The antibody Fv covers a patch of helices and loops on an HTH cro/C1-type domain-containing protein from Oceanospirillaceae, a surface mixing polar and hydrophobic side chains with lysine and arginine.

Target: MQSDNPENACPWNDFESNSQQLDPLVESAIEVRKTLQLTQVKFSRRLGISVRTLRDWEQGRRHPCGAARTLLRCIAKHPDLIS

Starting design: VH: EVQLVQSGAEVKKPGASVKVSCKASGYTFTILAMYWVRQAPGQGLEWIGEILPGSGNTNFNEKFKSRATLTVDTSTSTAYLELSSLRSEDTAVYYCARGSNFDYWGQGTLVTVSS VL: DIQMTQSPSSLSASVGDRVTITCKASQNIDDDLAWFQQKPGKAPKGLIYSTSDLQSGVPSRFSGSGSGTDFTLTISSLQPEDFATYYCQQLLDDSVTFGQGTKVEIK

The two are predicted to dock like this:
């Protein structure tokens, strides 16, 4: 009965989220970005994602999944890694 | 309190090099980029480049890319700009500024290039 | 390269006047626009970043607006300490470009 959890691998699960609150991990990432004084363009480049993906996250249109969540947790603890 | 303290004025001949320092204090040096900007007498502001002290990665205005070198010494929280092959038009005040918000600036370093 | 054009190049105004300075980018820079104040012999001082966000300690009479290519700095009631040169700046992507400056002088 063991299976990978595909909902954590960034399927388009935003159709199942009807909350207007941002993902707490994204809120943390916004605080890291502001502390580092980075634009969305520069922050997304440091993260290795597209700026459109970051903008979608910050506006609540999509949320991070899979490896992206691990990355955001890491930079919350160690923001100097992407400064 | 955040401070950026730059090295003193320099007088150089054409063809020489200059190295300007910017010592940072009052924050974690490695979390914010350091920007370098210059201003010729009576002129506006001109971006030279930026350095990320944590990684050492740099980005330059194309105009300066072949002549400018940006470095940091994280043990002393000091950033450096070196500009080579100086010309009279390089006479300017050189500033360091921290972060993409440019919220703190050094006091400026006058570099005079004259024959 | 993104060119930033300010207007006017200079203006004369009196204490209490509302002053408006414009900045136009040669291409879309989203909201990545900052404003700086500089007095003679001094380093520039940041006023606004991200088009409309005031830097810490900047008086609320300063405000910024715009998006895309057209941006405005407004001083709602000019004070004696506001006579200076003002620069806009873009920081989209991997470049930084300043406008040529606007000198605000005492009438």
């Amino acid at each position: 009965m063991q299976s990978d959890n595909p909902e954590n691998a960034c399927p388009w699960n935003d159709f199942e989220s009807n909350s207007q609150q941002l993902d707490p991990l994204v809120e943390s990432a916004i605080e890291v970005r502001k502390t580092l004084q980075l634009t969305q363009v520069k922050f997304s480049r440091r993260l290795g994602i597209s700026v459109r993906t970051l903008r979608d996250w910050e506006q609540g249109r999509r949320h991070p999944c899979g490896a992206a969540r691990t990355l955001l947790r890491c930079i919350a603890k160690h923001p100097d890694l992407i400064s | 309190e955040v401070q950026l303290v730059q090295s003193g004025a320099e007088v150089k001949k054409p063809g020489a090099s200059v190295k300007v320092s910017c010592k940072a204090s009052g924050y974690t040096f490695t979390i914010l980029a350091m920007y370098w900007v210059r201003q010729a007498p009576g002129q506006g502001l001109e971006w030279i480049g930026e350095i990320l002290p944590g990684s050492g990665n740099t980005n330059f205005n194309e105009k300066f890319k072949s002549r400018a070198t940006l470095t940091v010494d994280t043990s002393t929280s000091t950033a450096y700009l070196e500009l080579s092959s100086l010309r009279s038009e390089d006479t300017a005040v050189y500033y360091c500024a921290r972060g993409s918000n440019f919220d703190y600036w050094g006091q400026g370093t006058l570099v005079t290039v004259s024959s | 390269d993104i060119q930033m054009t300010q207007s006017p190049s200079s203006l004369s105004a009196s204490v209490g006047d509302r002053v408006t300075i414009t900045c136009k980018a040669s291409q879309n820079i989203d909201d990545d626009l900052a404003w700086f104040q500089q007095k003679p012999g001094k380093a520039p001082k940041g006023l606004i970043y991200s088009t409309s966000d005031l830097q810490s300690g900047v008086p609320s009479r300063f405000s910024g607006s715009g998006s895309g290519t057209d941006f405005t700095l407004t001083i709602s009631s000019l004070q004696p300490e506001d006579f200076a040169t003002y620069y806009c700046q873009q920081l989209l992507d991997d470049s930084v470009t300043f406008g040529q400056g606007t000198k605000v002088e005492i009438k």

All structures and outcomes are computed, with each substitution's effect inferred from a modelled complex rather than measured. Numbering runs sequentially along each chain. Binder residues are labelled heavy-chain or light-chain, and the others are the target's. Each round modifies the parent, the best design so far.

Light-chain D93 forms a salt bridge with R45. Will the target be bound less tightly after D to Q at position 93?

Prediction: No, about equally tightly, so the parent stays. Glutamine only grazes V41, K42 and R45. The bridge seems dispensable here, perhaps because light-chain D94 also pairs with R45.

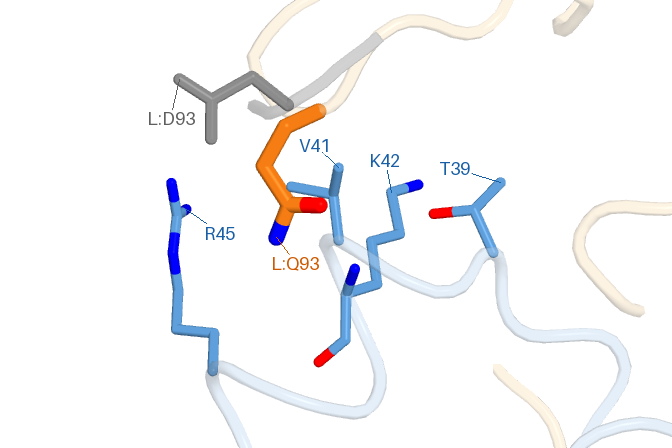
Light-chain D to Q at position 93 beside T39, V41, K42 and R45, with old side chain gray, new orange and target blue. Throughout, dashed lines are the polar contacts of just the one model drawn; the text counts only contacts that most of the models share.

Heavy-chain E50 forms a salt bridge with K42, while light-chain D31 has no stable contact. With E to W at position 50 and D to S at position 31, would binding get stronger?

Prediction: Yes, stronger, and both substitutions carry forward. Neither new residue holds onto the target. The light-chain L91 backbone gains a hydrogen bond to K42, but heavy-chain L52 leaves R46, heavy-chain S100 loses its bond to the Q37 backbone, and light-chain D94 loses its bridge to R45. These contacts do not explain the gain.

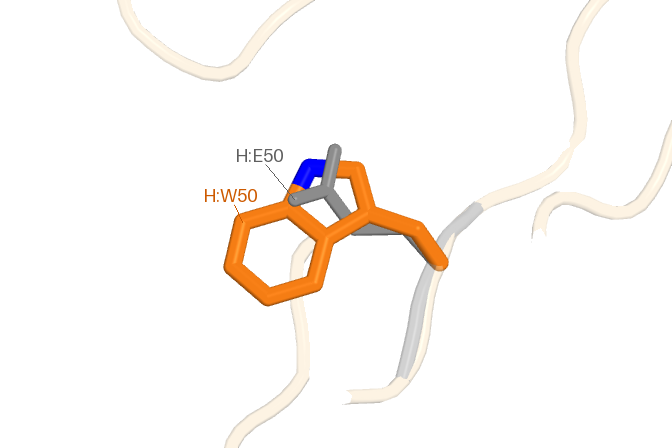
Heavy-chain E to W at position 50, the old binder overlaid on the new pose, with no target residue close enough to draw.

Heavy-chain G99 grazes Q37, and light-chain D93 bridges to R45. Do G to A at position 99 and D to Y at position 93 improve affinity?

Prediction: No, affinity is far poorer, and the parent stays. No reliable complex emerges. Alanine may distort the loop beside Q37, or tyrosine may be too bulky where glutamine was tolerated.

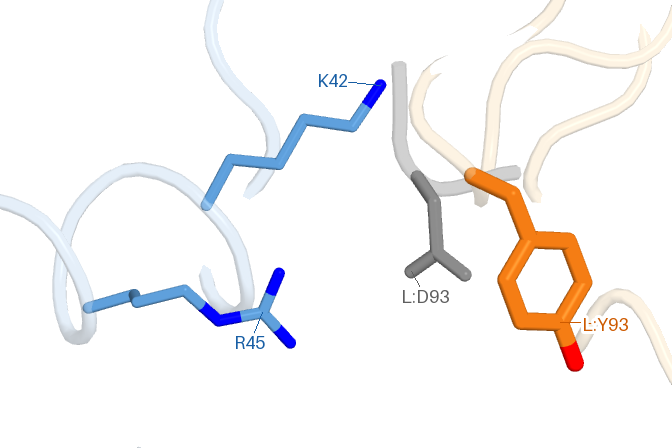
Light-chain D to Y at position 93, overlaid on the parent's pose, with K42 and R45.

Heavy-chain I31 rests against L36 and D80. Heavy-chain N101 lies against Q37, hydrogen-bonding to it through its backbone. Will binding be looser after I to R at position 31 and N to A at position 101?

Prediction: Yes, much looser, and both are dropped. The binder's placement becomes uncertain. Arginine may suit hydrophobic L36 poorly, or alanine may leave Q37 unsupported.

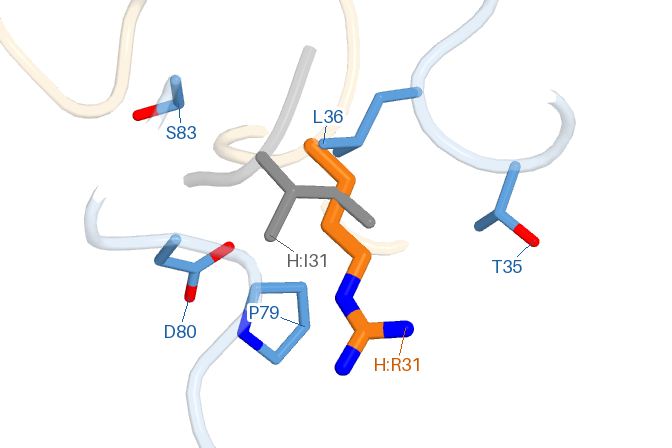
Heavy-chain I to R at position 31, with T35, L36, P79, D80 and S83.

Light-chain L91 hydrogen-bonds to K42 through its backbone. With L to Y at position 91, would binding get stronger?

Prediction: No, it would weaken, so leucine stays. Tyrosine keeps the bond and leans on T39, as does light-chain D32, while heavy-chain S100 regains its bond to the Q37 backbone. The added contacts do not explain the decline, though the ring may fit awkwardly.

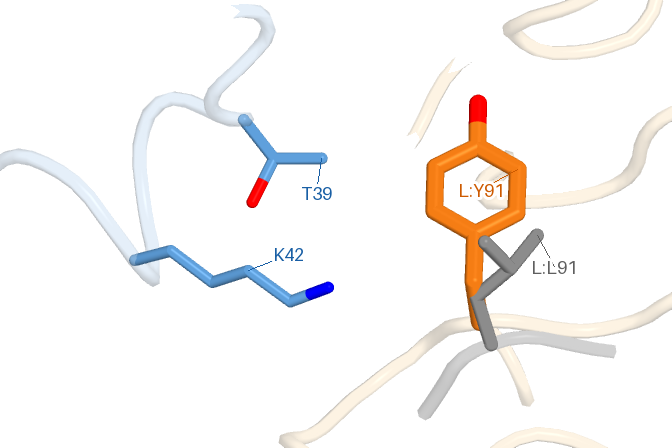
Light-chain L to Y at position 91, with T39 and K42.

Heavy-chain L32 nestles against L36 and Q37, and heavy-chain R98 brushes Q37. Do L to I at position 32 and R to I at position 98 improve affinity?

Prediction: No, affinity is far poorer, and neither is kept. The docking is unresolved. Isoleucine's earlier branching may spoil the fit at 32, or the loop may need arginine's support at 98.

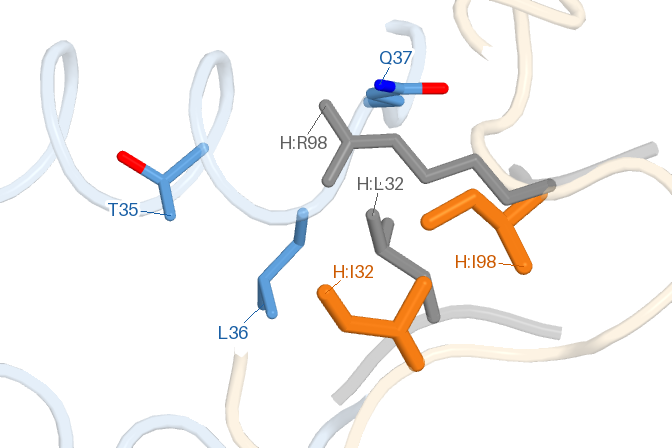
Heavy-chain L to I at position 32 and R to I at position 98, overlaid on the parent's pose, with T35, L36 and Q37.

Light-chain L91 still bonds to K42 through its backbone. Will the target be held less tightly after L to N at position 91?

Prediction: No, about equally tightly, leaving the parent unchanged. Asparagine keeps the backbone bond and also bonds to K42 through its side chain, a benefit perhaps offset by the cost of taking an amide out of water.

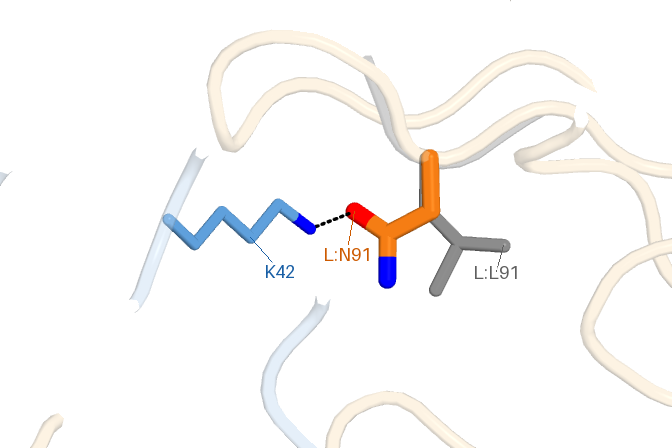
Light-chain L to N at position 91, with K42.

Heavy-chain S100 lies against Q37 and bonds to it through its backbone. Heavy-chain D103 also hydrogen-bonds to Q37. With S to R at position 100 and D to K at position 103, would binding strengthen?

Prediction: No, it would weaken greatly, so the parent stays. No dependable pose is found. Long, positive side chains may crowd Q37 or repel K42, and lysine cannot accept a hydrogen bond as aspartate does.

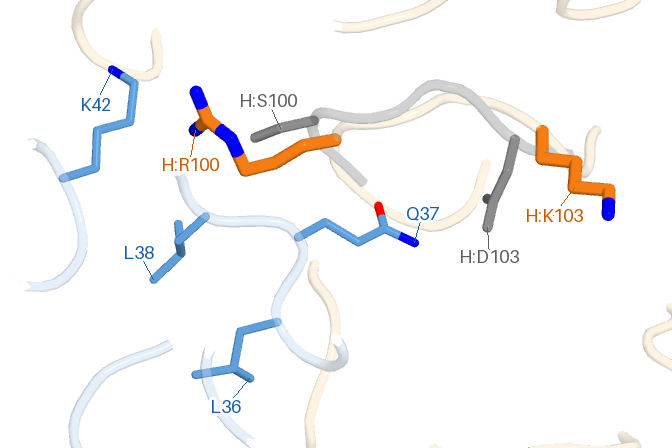
Heavy-chain S to R at position 100 and D to K at position 103, with L36, Q37, L38 and K42.

Heavy-chain R98 brushes Q37, while heavy-chain N101 lies against it and bonds to it. Do R to F at position 98 and N to F at position 101 improve affinity?

Prediction: No, affinity is far poorer, and both are discarded. The complex cannot be placed reliably. Either ring might disrupt the polar loop around Q37.

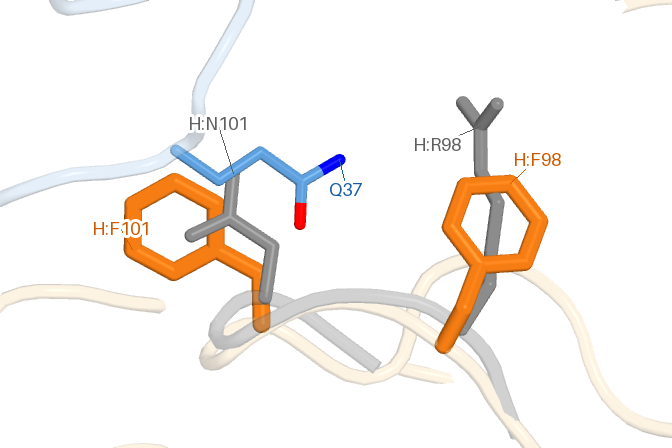
Heavy-chain R to F at position 98 and N to F at position 101, overlaid on the parent's pose, with Q37.

Heavy-chain N101 holds Q37, and light-chain S50 skims T39. Will binding be looser after N to G at position 101 and S to L at position 50?

Prediction: Yes, much looser, and the parent stays. The binding arrangement is uncertain. Glycine may slacken the loop, or leucine may crowd T39.

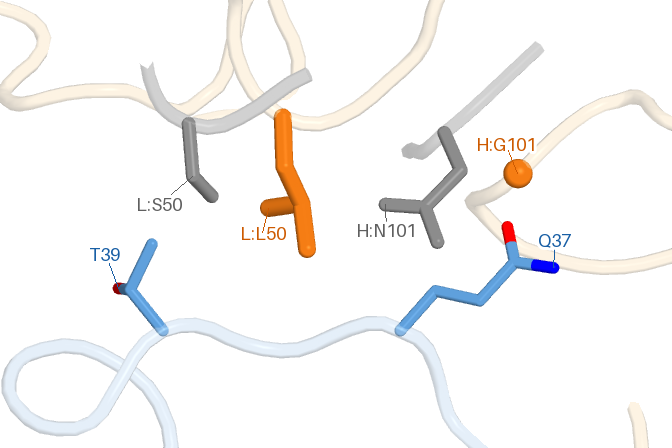
Heavy-chain N to G at position 101 and light-chain S to L at position 50, with Q37 and T39.

Heavy-chain W50 has no stable contact, and the light-chain L91 backbone bonds to K42. With W to E at position 50 and L to N at position 91, would binding strengthen?

Prediction: Yes, it would strengthen, and both carry forward. The asparagine side chain bonds to K42 in place of the backbone, while glutamate only grazes that lysine. Heavy-chain L52 returns to R46, heavy-chain S100 bonds to the Q37 backbone, and light-chain D30 bridges to R55. Asparagine alone made little difference, so restoring glutamate probably matters, alone or in combination, perhaps by complementing K42's charge.

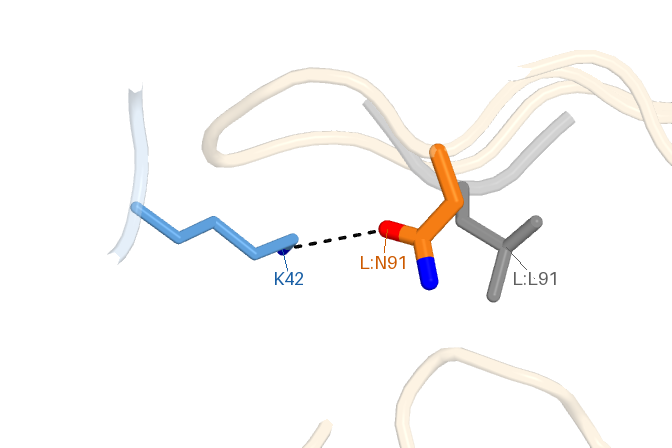
Light-chain L to N at position 91, with K42.

Heavy-chain L32 rests on L36 and Q37. Light-chain L92 rests on V41 and bonds to T39 through its backbone. Do L to E at position 32 and L to F at position 92 improve affinity?

Prediction: No, affinity is far poorer, and both leucines stay. No trustworthy complex results. A charge against L36 could be costly, as could a larger ring against V41.

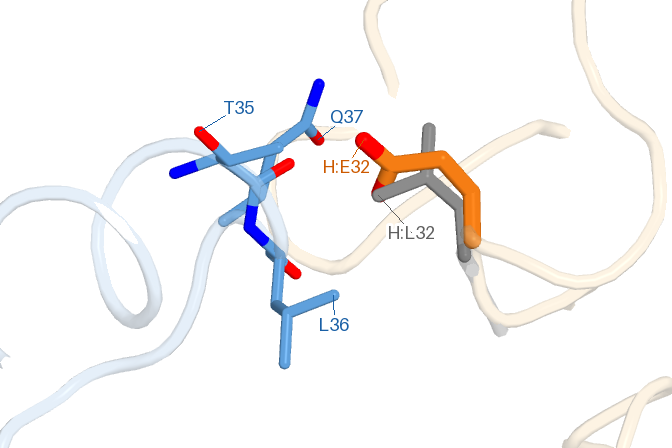
Heavy-chain L to E at position 32, overlaid on the parent's pose, with T35, L36 and Q37.

Light-chain D32 presses against T39. Will the target be bound less tightly after D to S at position 32?

Prediction: No, more tightly, and this becomes the parent. Serine only skims T39. A small, neutral side chain may avoid the cost of partly burying a charge against uncharged threonine.

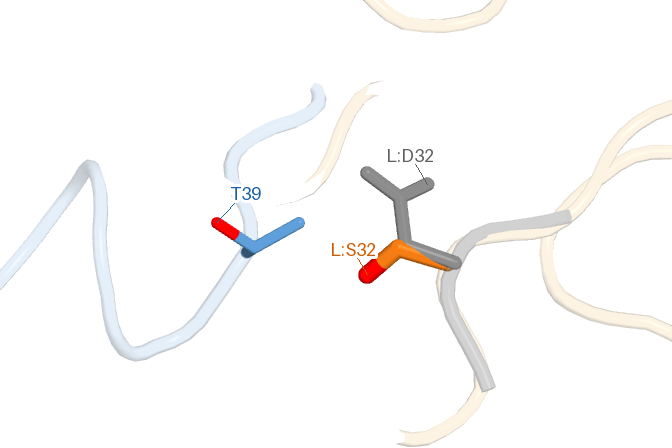
Light-chain D to S at position 32, with T39.

Heavy-chain N101 lies against Q37 and bonds to it, while light-chain D94 brushes R45. With N to I at position 101 and D to Y at position 94, would binding strengthen?

Prediction: No, it would weaken greatly, and neither is kept. Isoleucine touches Q37 without the backbone bond, and tyrosine rests on R45. Heavy-chain S100 shifts toward K42, losing its own backbone bond and packing with Q37, and light-chain L92 loses its bond to T39. The new packing apparently cannot replace these hydrogen bonds.

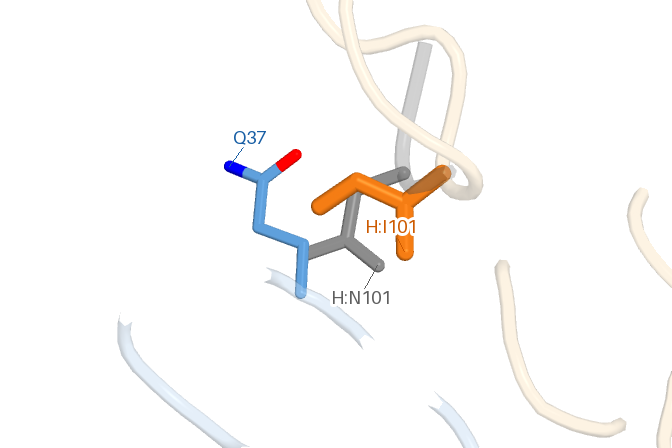
Heavy-chain N to I at position 101, with Q37.

Heavy-chain D103 hydrogen-bonds to Q37, and light-chain N91 to K42. Do D to Q at position 103 and N to Q at position 91 improve affinity?

Prediction: No, affinity is far poorer, and the parent stays. The pose is unreliable. Both side chains lengthen, so either may overshoot its partner.

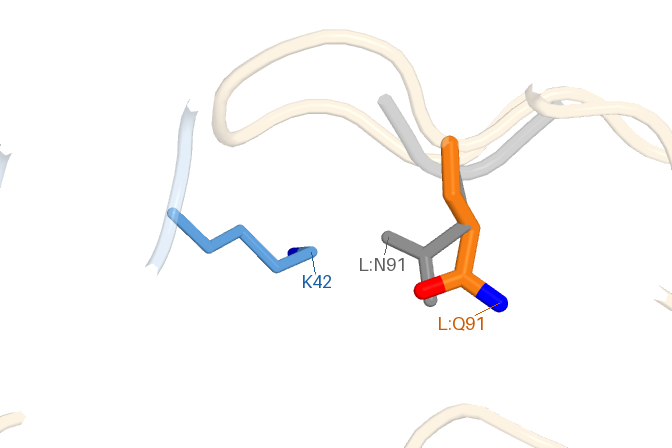
Light-chain N to Q at position 91, overlaid on the parent's pose, with K42.

The best design comes from round 13 and is predicted to bind far better than the start, with a confidently modelled interface. It carries light-chain D to S at positions 31 and 32 and L to N at position 91.

Final design: VH: EVQLVQSGAEVKKPGASVKVSCKASGYTFTILAMYWVRQAPGQGLEWIGEILPGSGNTNFNEKFKSRATLTVDTSTSTAYLELSSLRSEDTAVYYCARGSNFDYWGQGTLVTVSS VL: DIQMTQSPSSLSASVGDRVTITCKASQNIDSSLAWFQQKPGKAPKGLIYSTSDLQSGVPSRFSGSGSGTDFTLTISSLQPEDFATYYCQQNLDDSVTFGQGTKVEIK

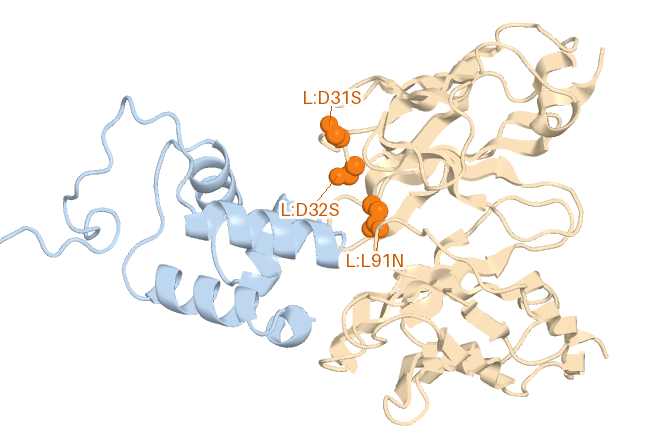
The whole final complex, target pale blue and binder pale orange, with side chains that differ from the start as orange spheres.

The predictions favor compact, polar heavy-chain S100, N101 and D103 hydrogen-bonding around Q37. Leucines supply the packing: heavy-chain L32 on L36 and Q37, heavy-chain L52 on R46 and S83, and light-chain L92 on V41, with its backbone bonded to T39. The heavy-chain T30 and S55 backbones hold S83. K42 suits light-chain N91 with heavy-chain E50 nearby, and T39 suits a small, neutral residue at light-chain 32. Acidic light-chain D30 and D93 meet R55 and R45, although the R45 bridge was expendable in the starting design.

The predictions argue against tyrosine at light-chain 91 and against disturbing heavy-chain L32 or the heavy-chain loop from 98 to 103. Every variant altering that leucine or loop fares far worse, but each carries paired substitutions, so the warning is firmer for the region than for any single residue.